# Fitting a nanobody to FAD assembly factor SdhE

The surface this nanobody covers on FAD assembly factor SdhE is formed by helices and an adjoining loop. It mixes hydrophobic side chains with charged ones and offers backbone groups for hydrogen bonding.

Target sequence: MTDPTLSPRRRRLLFRAHHRGTKEADLMIGGFVARHIAGFSDAELDELEAVLEHQDVDLTDWLTGRQPVPSAHATPMLDRLLAECGLPGAGKPQ

Starting nanobody: DVQLQASGGGSVQAGGSLRLSCVASQNLSDFFPVGWYRQVPGSQRERVALIFGDKTGYAGSVEGRFTISRDNAKNSIYLQMNNLKPEDSAVYYCRAADYGDYWGQGTQVTVSS

The predicted pose of the binder on its target:
């Protein structure tokens, strides 16, 4: 069993995910990142960084299915967040 | 850590109703999402009914027949299942996620023709 120390990059991304500025966003986004951050590849970390750049209003609209994800923003990492944390039907493009 | 205990499954004929309960070891108001999944052998678990803040969502196959609710005072979530069909037969799991990810042990629902 390996207990790796998180790299500086992973620690910074986890901090960003935990400090969105509302309790709902901190728990939702921070929870997802906390559960997976140690196992993300470098490519997944790049995609995570892009996901964290979205405003919380947009992420919440996508997670609840209020708005479809624009094709320009669809990435495997965003799809994974929506599938794990979103309401049924969230994460399907229109 | 959060413990979840699911109950209320059973056998029922098509058209019947069941009410599932999931009792948590603590209040669930700060968990996103909370709700119910189901699984048939050989398939992945699927989202059935979930609560995300003040919003709820249902799989299309159950919408209009199933209702999820939450009672924070009892640390509980419920799934009222009406007009049950044989394809609703599955093990139903409750889930609650915060920084951790917690699942109940499952409760079997069997709907016969």
């Amino acid at each position: 069993m390996t207990d790796p120390t998180l790299s500086p990059r992973r620690r910074r991304l986890l901090f960003r995910a935990h400090h969105r500025g509302t309790k709902e966003a901190d728990l939702m986004i921070g929870g997802f990142v906390a559960r997976h951050i140690a196992g993300f590849s470098d490519a997944e970390l790049d995609e995570l960084e892009a996901v964290l750049e979205h405003q919380d209003v947009d992420l919440t609209d996508w997670l609840t299915g209020r708005q479809p994800v624009p094709s320009a923003h669809a990435t495997p990492m965003l799809d994974r967040l929506l599938a794990e944390c979103g309401l049924p039907g969230a994460g399907k493009p229109q | 850590d959060v413990q979840l205990q699911a109950s209320g499954g059973g056998s029922v004929q098509a058209g019947g109703s069941l009410r599932l309960s999931c009792v948590a070891s603590q209040n669930l108001s700060d968990f996103f999402p909370v709700g119910w999944y189901r699984q048939v052998p050989g398939s992945q678990r699927e989202r059935v009914a979930l609560i995300f803040g003040d919003k709820t969502g249902y799989a299309g196959s159950v919408e209009g027949r199933f209702t999820i609710s939450r009672d924070n005072a009892k640390n509980s979530i419920y799934l009222q299942m009406n007009n049950l069909k044989p394809e609703d037969s599955a093990v139903y799991y409750c889930r609650a996620a915060d920084y951790g990810d917690y699942w109940g042990q499952g409760t079997q629902v069997t709907v016969s023709s």

Every structure and outcome here comes from computer prediction, with nothing measured at the bench. Residues are numbered sequentially along each chain, without an antibody numbering scheme. All mutations are in the binder, whose recognition loops are CDR1, CDR2 and CDR3. Each trial is built on the running best and compared with it.

## 1. Asp30Thr and Asp101Gly

The binder's Asp30, in CDR1, forms a salt bridge with target Lys23 and touches Leu27, while Asp101, in CDR3, lies against target Arg35 near the similarly charged Glu84. What happens with Asp30Thr and Asp101Gly?

The variant is far inferior by the score, and the model cannot place it reliably. Losing the salt bridge may matter, as may losing the side chain beside Arg35, but this trial cannot separate them.

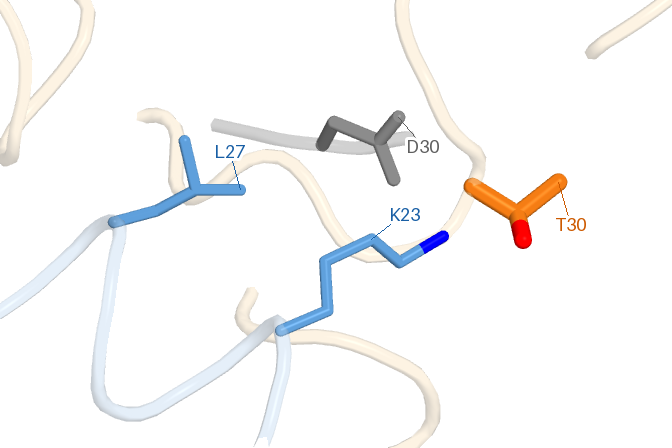
Asp30Thr is laid onto the earlier design's pose near target Lys23 and Leu27, with the old side chain gray, the new one orange and target residues blue. Only one of the repeated predictions is pictured each time, with dashes for its possible hydrogen bonds; the discussion ignores those that don't recur across predictions.

## 2. Pro33Ile and Asp101Asn

Pro33, in CDR1, rests against target Cys85. How does Pro33Ile fare alongside Asp101Asn, which removes the negative charge near target Arg35 and Glu84?

By the model, this design is much less likely to bind, and no dependable arrangement emerges. Any relief of repulsion from Glu84 appears to be outweighed by the loss of the proline, the loss of attraction to Arg35, or both.

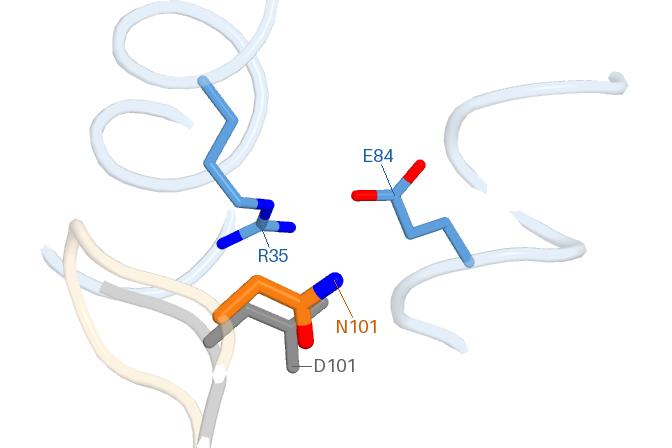
Asp101Asn is shown with target Arg35 and Glu84.

## 3. Pro33Leu

What does Pro33Leu do by itself, replacing the ring that touches target Cys85 with a longer hydrophobic side chain?

It is predicted to destabilize the complex severely, leaving the new contacts uncertain. Proline is compact and restricts the backbone, so it may hold CDR1 in a shape that suits this surface.

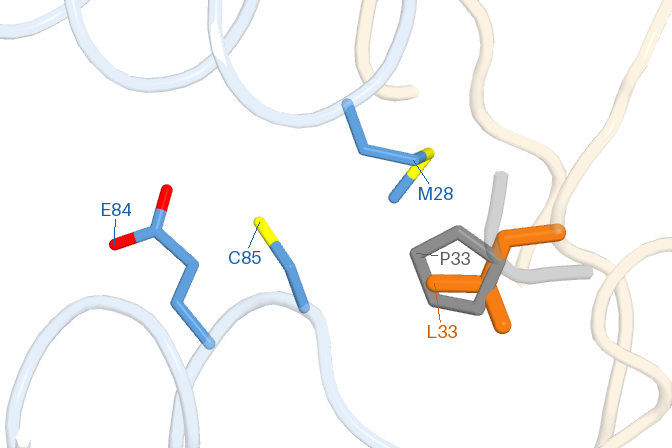
Pro33Leu appears beside target Met28, Glu84 and Cys85.

## 4. Gly57Ser and Ala59Pro

In CDR2, Gly57 grazes target Leu87 and Pro88, and Ala59 just reaches Pro88. How much do Gly57Ser and Ala59Pro matter at such light contacts?

The pair is greatly inferior by the score and has no trustworthy position on the target. Such faint contacts do not explain the loss. The cause may be backbone shape, since removing glycine and adding proline both limit how a chain can bend.

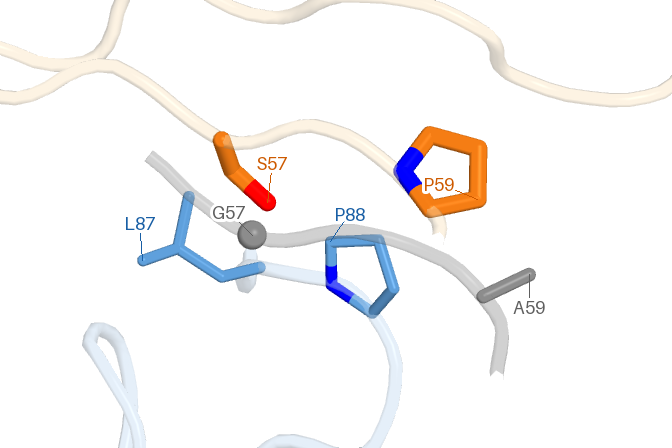
Gly57Ser and Ala59Pro are drawn with target Leu87 and Pro88.

## 5. Pro33Ile

Isoleucine branches closer to the backbone than leucine does. How does Pro33Ile alone serve at the contact with target Cys85?

The model finds the variant far less likely to bind and gives it no clear placement. This mutation is therefore enough to cause a loss like that in trial 2. Hydrophobicity alone seems unable to replace proline's shape.

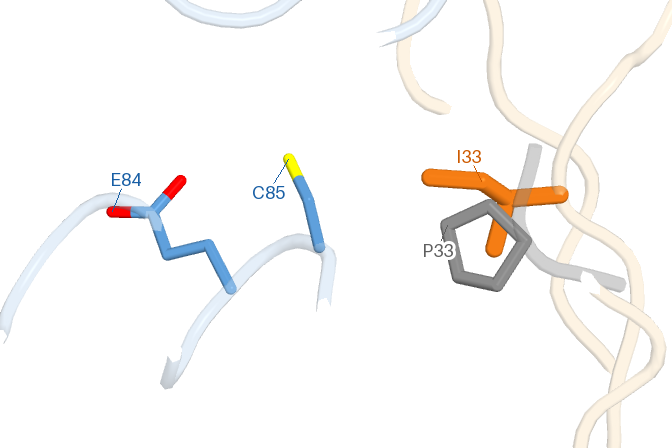
Pro33Ile is seen near target Glu84 and Cys85.

## 6. Arg95Met and Gly100Arg

In CDR3, Arg95 hydrogen-bonds to the backbone of target Glu84 but sits near the positive Arg35, which the binder's Gly100 brushes. What follows when Arg95Met and Gly100Arg move the charge along the loop?

A large destabilization is predicted, with no settled binding geometry. Methionine's side chain cannot donate the hydrogen bond, and the new arginine may repel Arg35, so either mutation could be responsible.

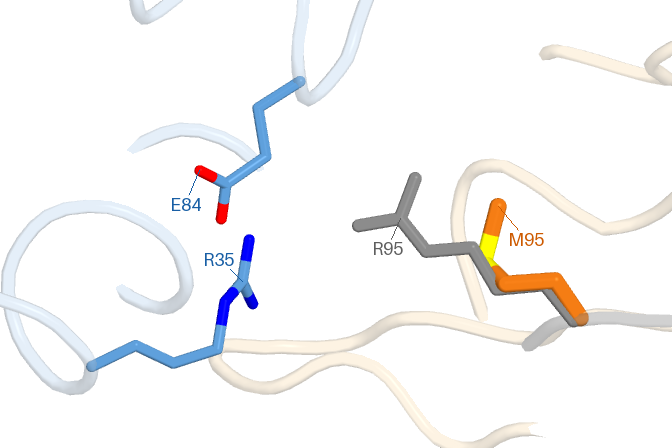
Arg95Met is laid onto the earlier design's pose beside target Arg35 and Glu84.

## 7. Phe52Trp and Tyr58Asp

Phe52, in CDR2, nestles against target Met28, Leu63, Thr64 and Leu87, while the binder's Tyr58 skims target Pro88. What comes of Phe52Trp with Tyr58Asp?

The variant is about level by the score, so the starting design remains the running best. Trp52 keeps the old contacts, reaches target Thr60 and hydrogen-bonds to the backbone of Cys85. Asp58 still only skims Pro88. The added contacts may be worth little, or the two mutations may offset each other.

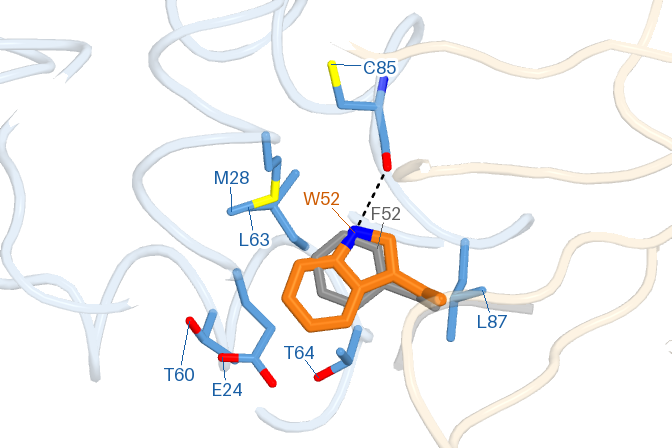
Phe52Trp is shown among target Met28, Thr60, Leu63, Thr64, Cys85 and Leu87.

## 8. Pro33Thr and Tyr99Arg

Tyr99, in CDR3, lies across target His18, Leu27, Gly30 and Gly31. How does the design respond to Tyr99Arg, together with Pro33Thr at the contact with target Cys85?

Binding becomes much less likely, by the model, and the interface cannot be read with confidence. Glycines leave a shallow surface on a helix that plausibly suits a flat ring. However, other replacements of Pro33 are damaging alone, so the cost of Tyr99Arg is unknown.

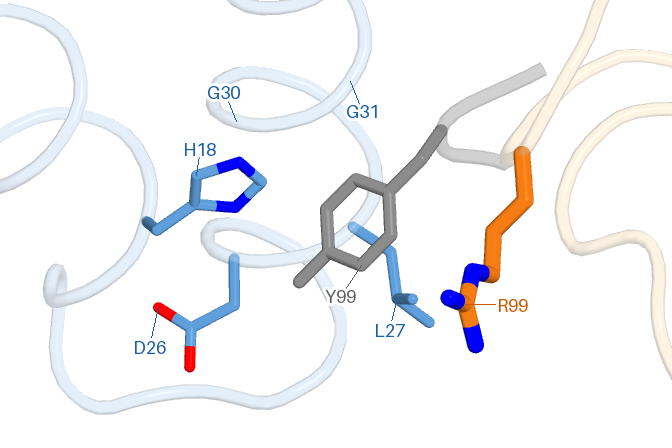
Tyr99Arg appears with target His18, Asp26, Leu27, Gly30 and Gly31.

## 9. Leu50Ile and Ile51Lys

In CDR2, Leu50 leans on target Leu87 and Pro88, and Ile51 makes glancing contact with Leu87. Where do Leu50Ile and Ile51Lys take the design?

The result is inferior by the score. Ile50 keeps the same partners, but Lys51 finds no consistent one, and the binder's Tyr99 loses touch with target Gly30. A charge at a formerly hydrophobic position may shift the loops, although neither mutation is tested alone.

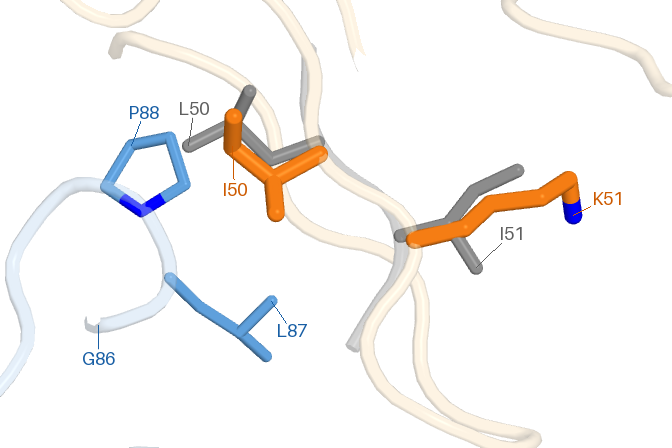
Leu50Ile and Ile51Lys are drawn near target Gly86, Leu87 and Pro88.

## 10. Phe52Leu

What if Phe52Leu puts a smaller, aliphatic side chain where the ring meets target Met28, Leu63, Thr64 and Leu87?

The mutation is predicted to stabilize the complex, and this design becomes the running best. Leu52 retains Met28, Leu63 and Leu87 while giving up Thr64. Leucine may settle more easily into the hydrophobic patch in this design, but the contacts alone do not explain the gain.

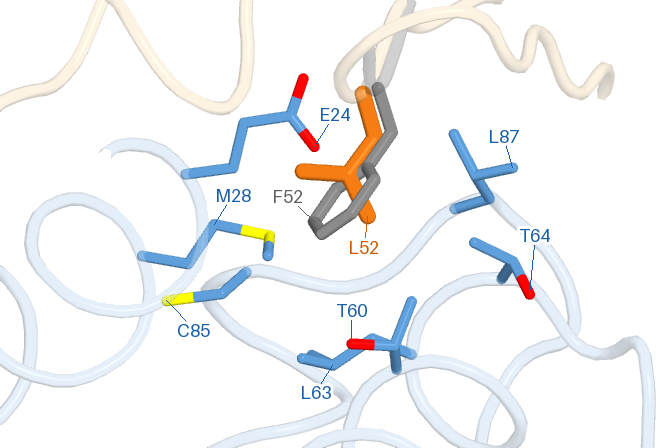
Phe52Leu is shown with target Met28, Leu63, Thr64 and Leu87 and their neighbors.

## 11. Asp30Ile and Leu52Phe

The binder's Asp30 pairs with target Lys23, and its Leu52 touches target Met28, Leu63 and Leu87. What is the effect of Asp30Ile with the reversal Leu52Phe?

By the score, the variant is far inferior, and its placement is unreliable. It differs from the starting design only by Asp30Ile, which points to that mutation. Like threonine in trial 1, isoleucine cannot form the salt bridge, a likely reason for the loss.

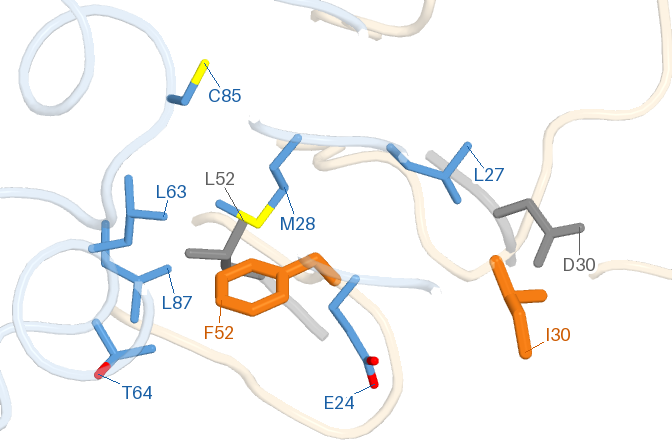
Leu52Phe and Asp30Ile appear with target Glu24, Leu27, Met28, Leu63, Thr64, Cys85 and Leu87.

## 12. Gly53Lys

Gly53, in CDR2, only just meets target Glu24. What does Gly53Lys achieve by placing a positive side chain there?

The model rates it about equally likely to bind, and the mutation is not kept. Lys53 lies against target Glu24 and Met28 without forming a salt bridge. The extra contact may only repay the cost of restraining a flexible side chain.

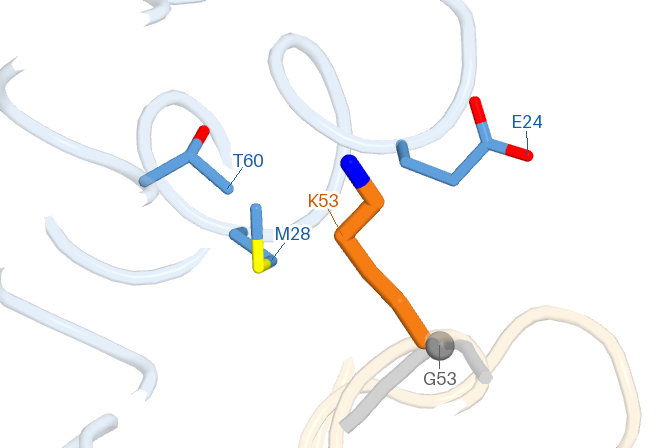
Gly53Lys is seen beside target Glu24, Met28 and Thr60.

## 13. Phe32His

Phe32, in CDR1, covers target Glu24, Leu27 and Met28. How does the smaller, more polar ring of Phe32His compare?

Here the prediction is a less stable complex. His32 still touches Leu27 and Met28 but no longer reaches Glu24. This partly hydrophobic helix face probably favors the larger, nonpolar ring.

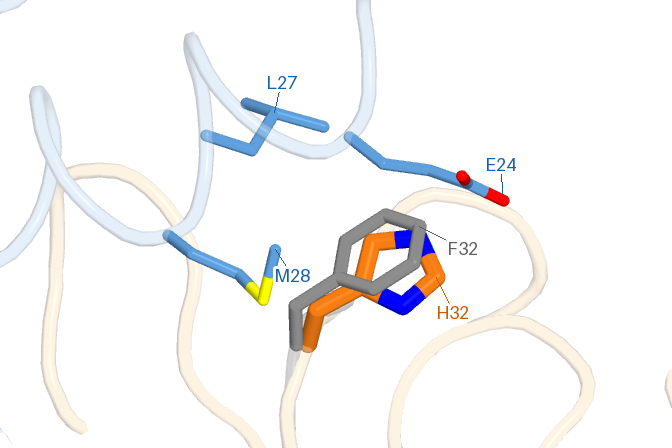
Phe32His is drawn with target Glu24, Leu27 and Met28.

## 14. Leu50Ile and Asp98Asn

The binder's Leu50 contacts target Leu87 and Pro88, while Asp98, in CDR3, uses its backbone to hydrogen-bond with target Arg35. What do Leu50Ile and Asp98Asn do together?

This design is superior by the score, and both mutations join Leu52 in the running best. Ile50 has the same partners and Asn98 keeps the backbone bond, so the contacts offer no explanation. Subtler packing or the removal of a charge could help, but neither mutation can be credited separately.

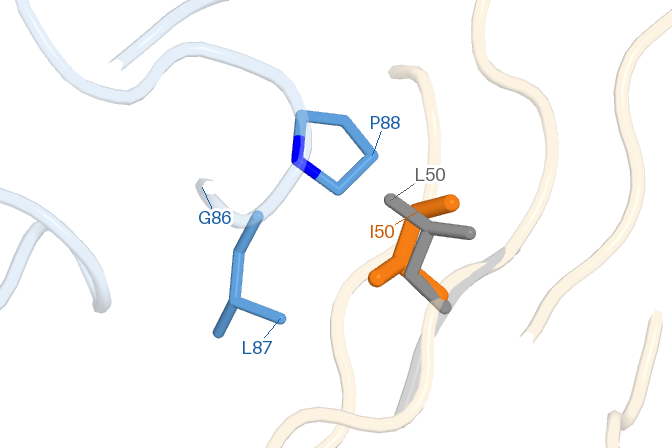
Leu50Ile is shown beside target Gly86, Leu87 and Pro88.

## 15. Arg95Asn

The binder's Arg95 still bonds to the backbone of target Glu84 while lying close to the like charge of Arg35. Which way does the short, neutral side chain of Arg95Asn tip the balance?

The variant is far less likely to bind, by the model, which finds no convincing pose. Together with trial 6, this suggests that arginine's reach and hydrogen bond outweigh the nearby repulsion.

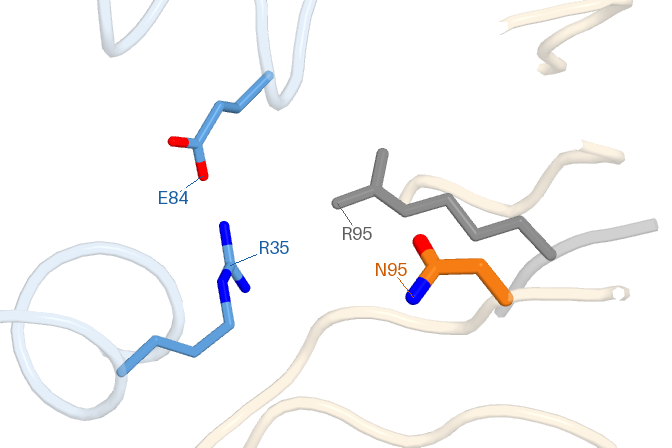
Arg95Asn appears with target Arg35 and Glu84.

## 16. Leu52Phe

With Ile50 and Asn98 in the binder, what does Leu52Phe alone do at the contact with target Met28, Leu63 and Leu87?

Predicted stability is essentially unchanged, and the running best keeps leucine. Phe52 regains target Thr64. Elsewhere, the binder's Ser29 gains a backbone hydrogen bond to target Lys23, while its Asp30 loses close packing against Lys23 and Leu27. These shifts may cancel, and leucine's earlier advantage seems to depend on the surrounding sequence.

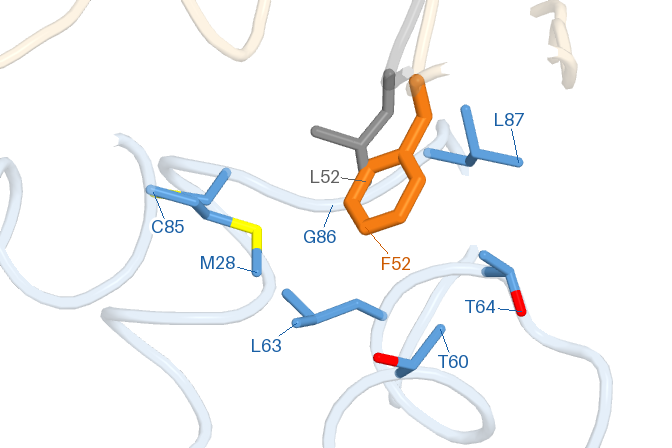
Leu52Phe is drawn among target Met28, Thr60, Leu63, Thr64, Cys85, Gly86 and Leu87.

## What SdhE wants from a binder

The overall best is the design from trial 14, carrying Leu50Ile, Phe52Leu and Asp98Asn. It is far superior to the start by the score, and its interface is predicted with confidence.

Final nanobody: DVQLQASGGGSVQAGGSLRLSCVASQNLSDFFPVGWYRQVPGSQRERVAIILGDKTGYAGSVEGRFTISRDNAKNSIYLQMNNLKPEDSAVYYCRAANYGDYWGQGTQVTVSS

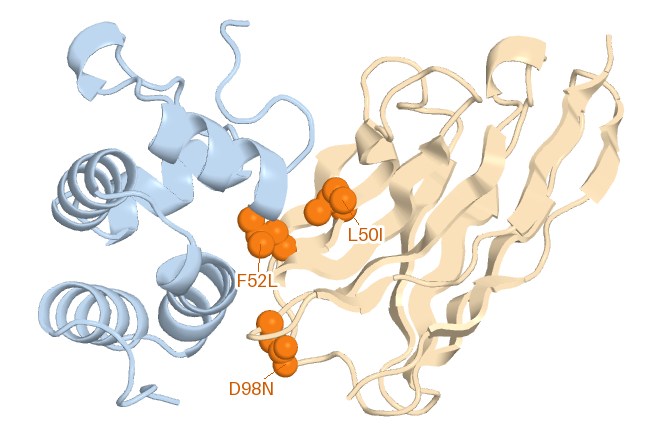
The whole final complex shows the target in pale blue and the binder in pale orange, with side chains that differ from the start as orange spheres.

The predictions favor hydrophobic side chains over the target's Leu27, Met28, Leu63, Leu87 and Pro88. In the binder, that means phenylalanine over histidine at 32, an aliphatic residue at 50, and leucine at 52, where aromatic rings are also tolerated. Ile50 and Asn98 are favored as a pair.

The strongest predicted preferences are for proline at 33 against target Cys85, aspartate at 30 beside target Lys23, and arginine at 95 reaching the backbone of target Glu84. The modelled interface also uses the binder's Tyr99 on a target helix, Asp101 on target Arg35, Lys55 on target Thor64, and framework Arg47, which hydrogen-bonds to the backbone of target Leu82, Ala83, Gly86 and Leu87. No trial isolates those binder residues.

The predictions argue against replacing the binder's Pro33 or neutralizing its Asp30 or Arg95. Less certainly, they discourage a charge at 51 and a more restricted backbone at 57 and 59. They favor keeping the polar anchors and loop shapes while making conservative changes around them.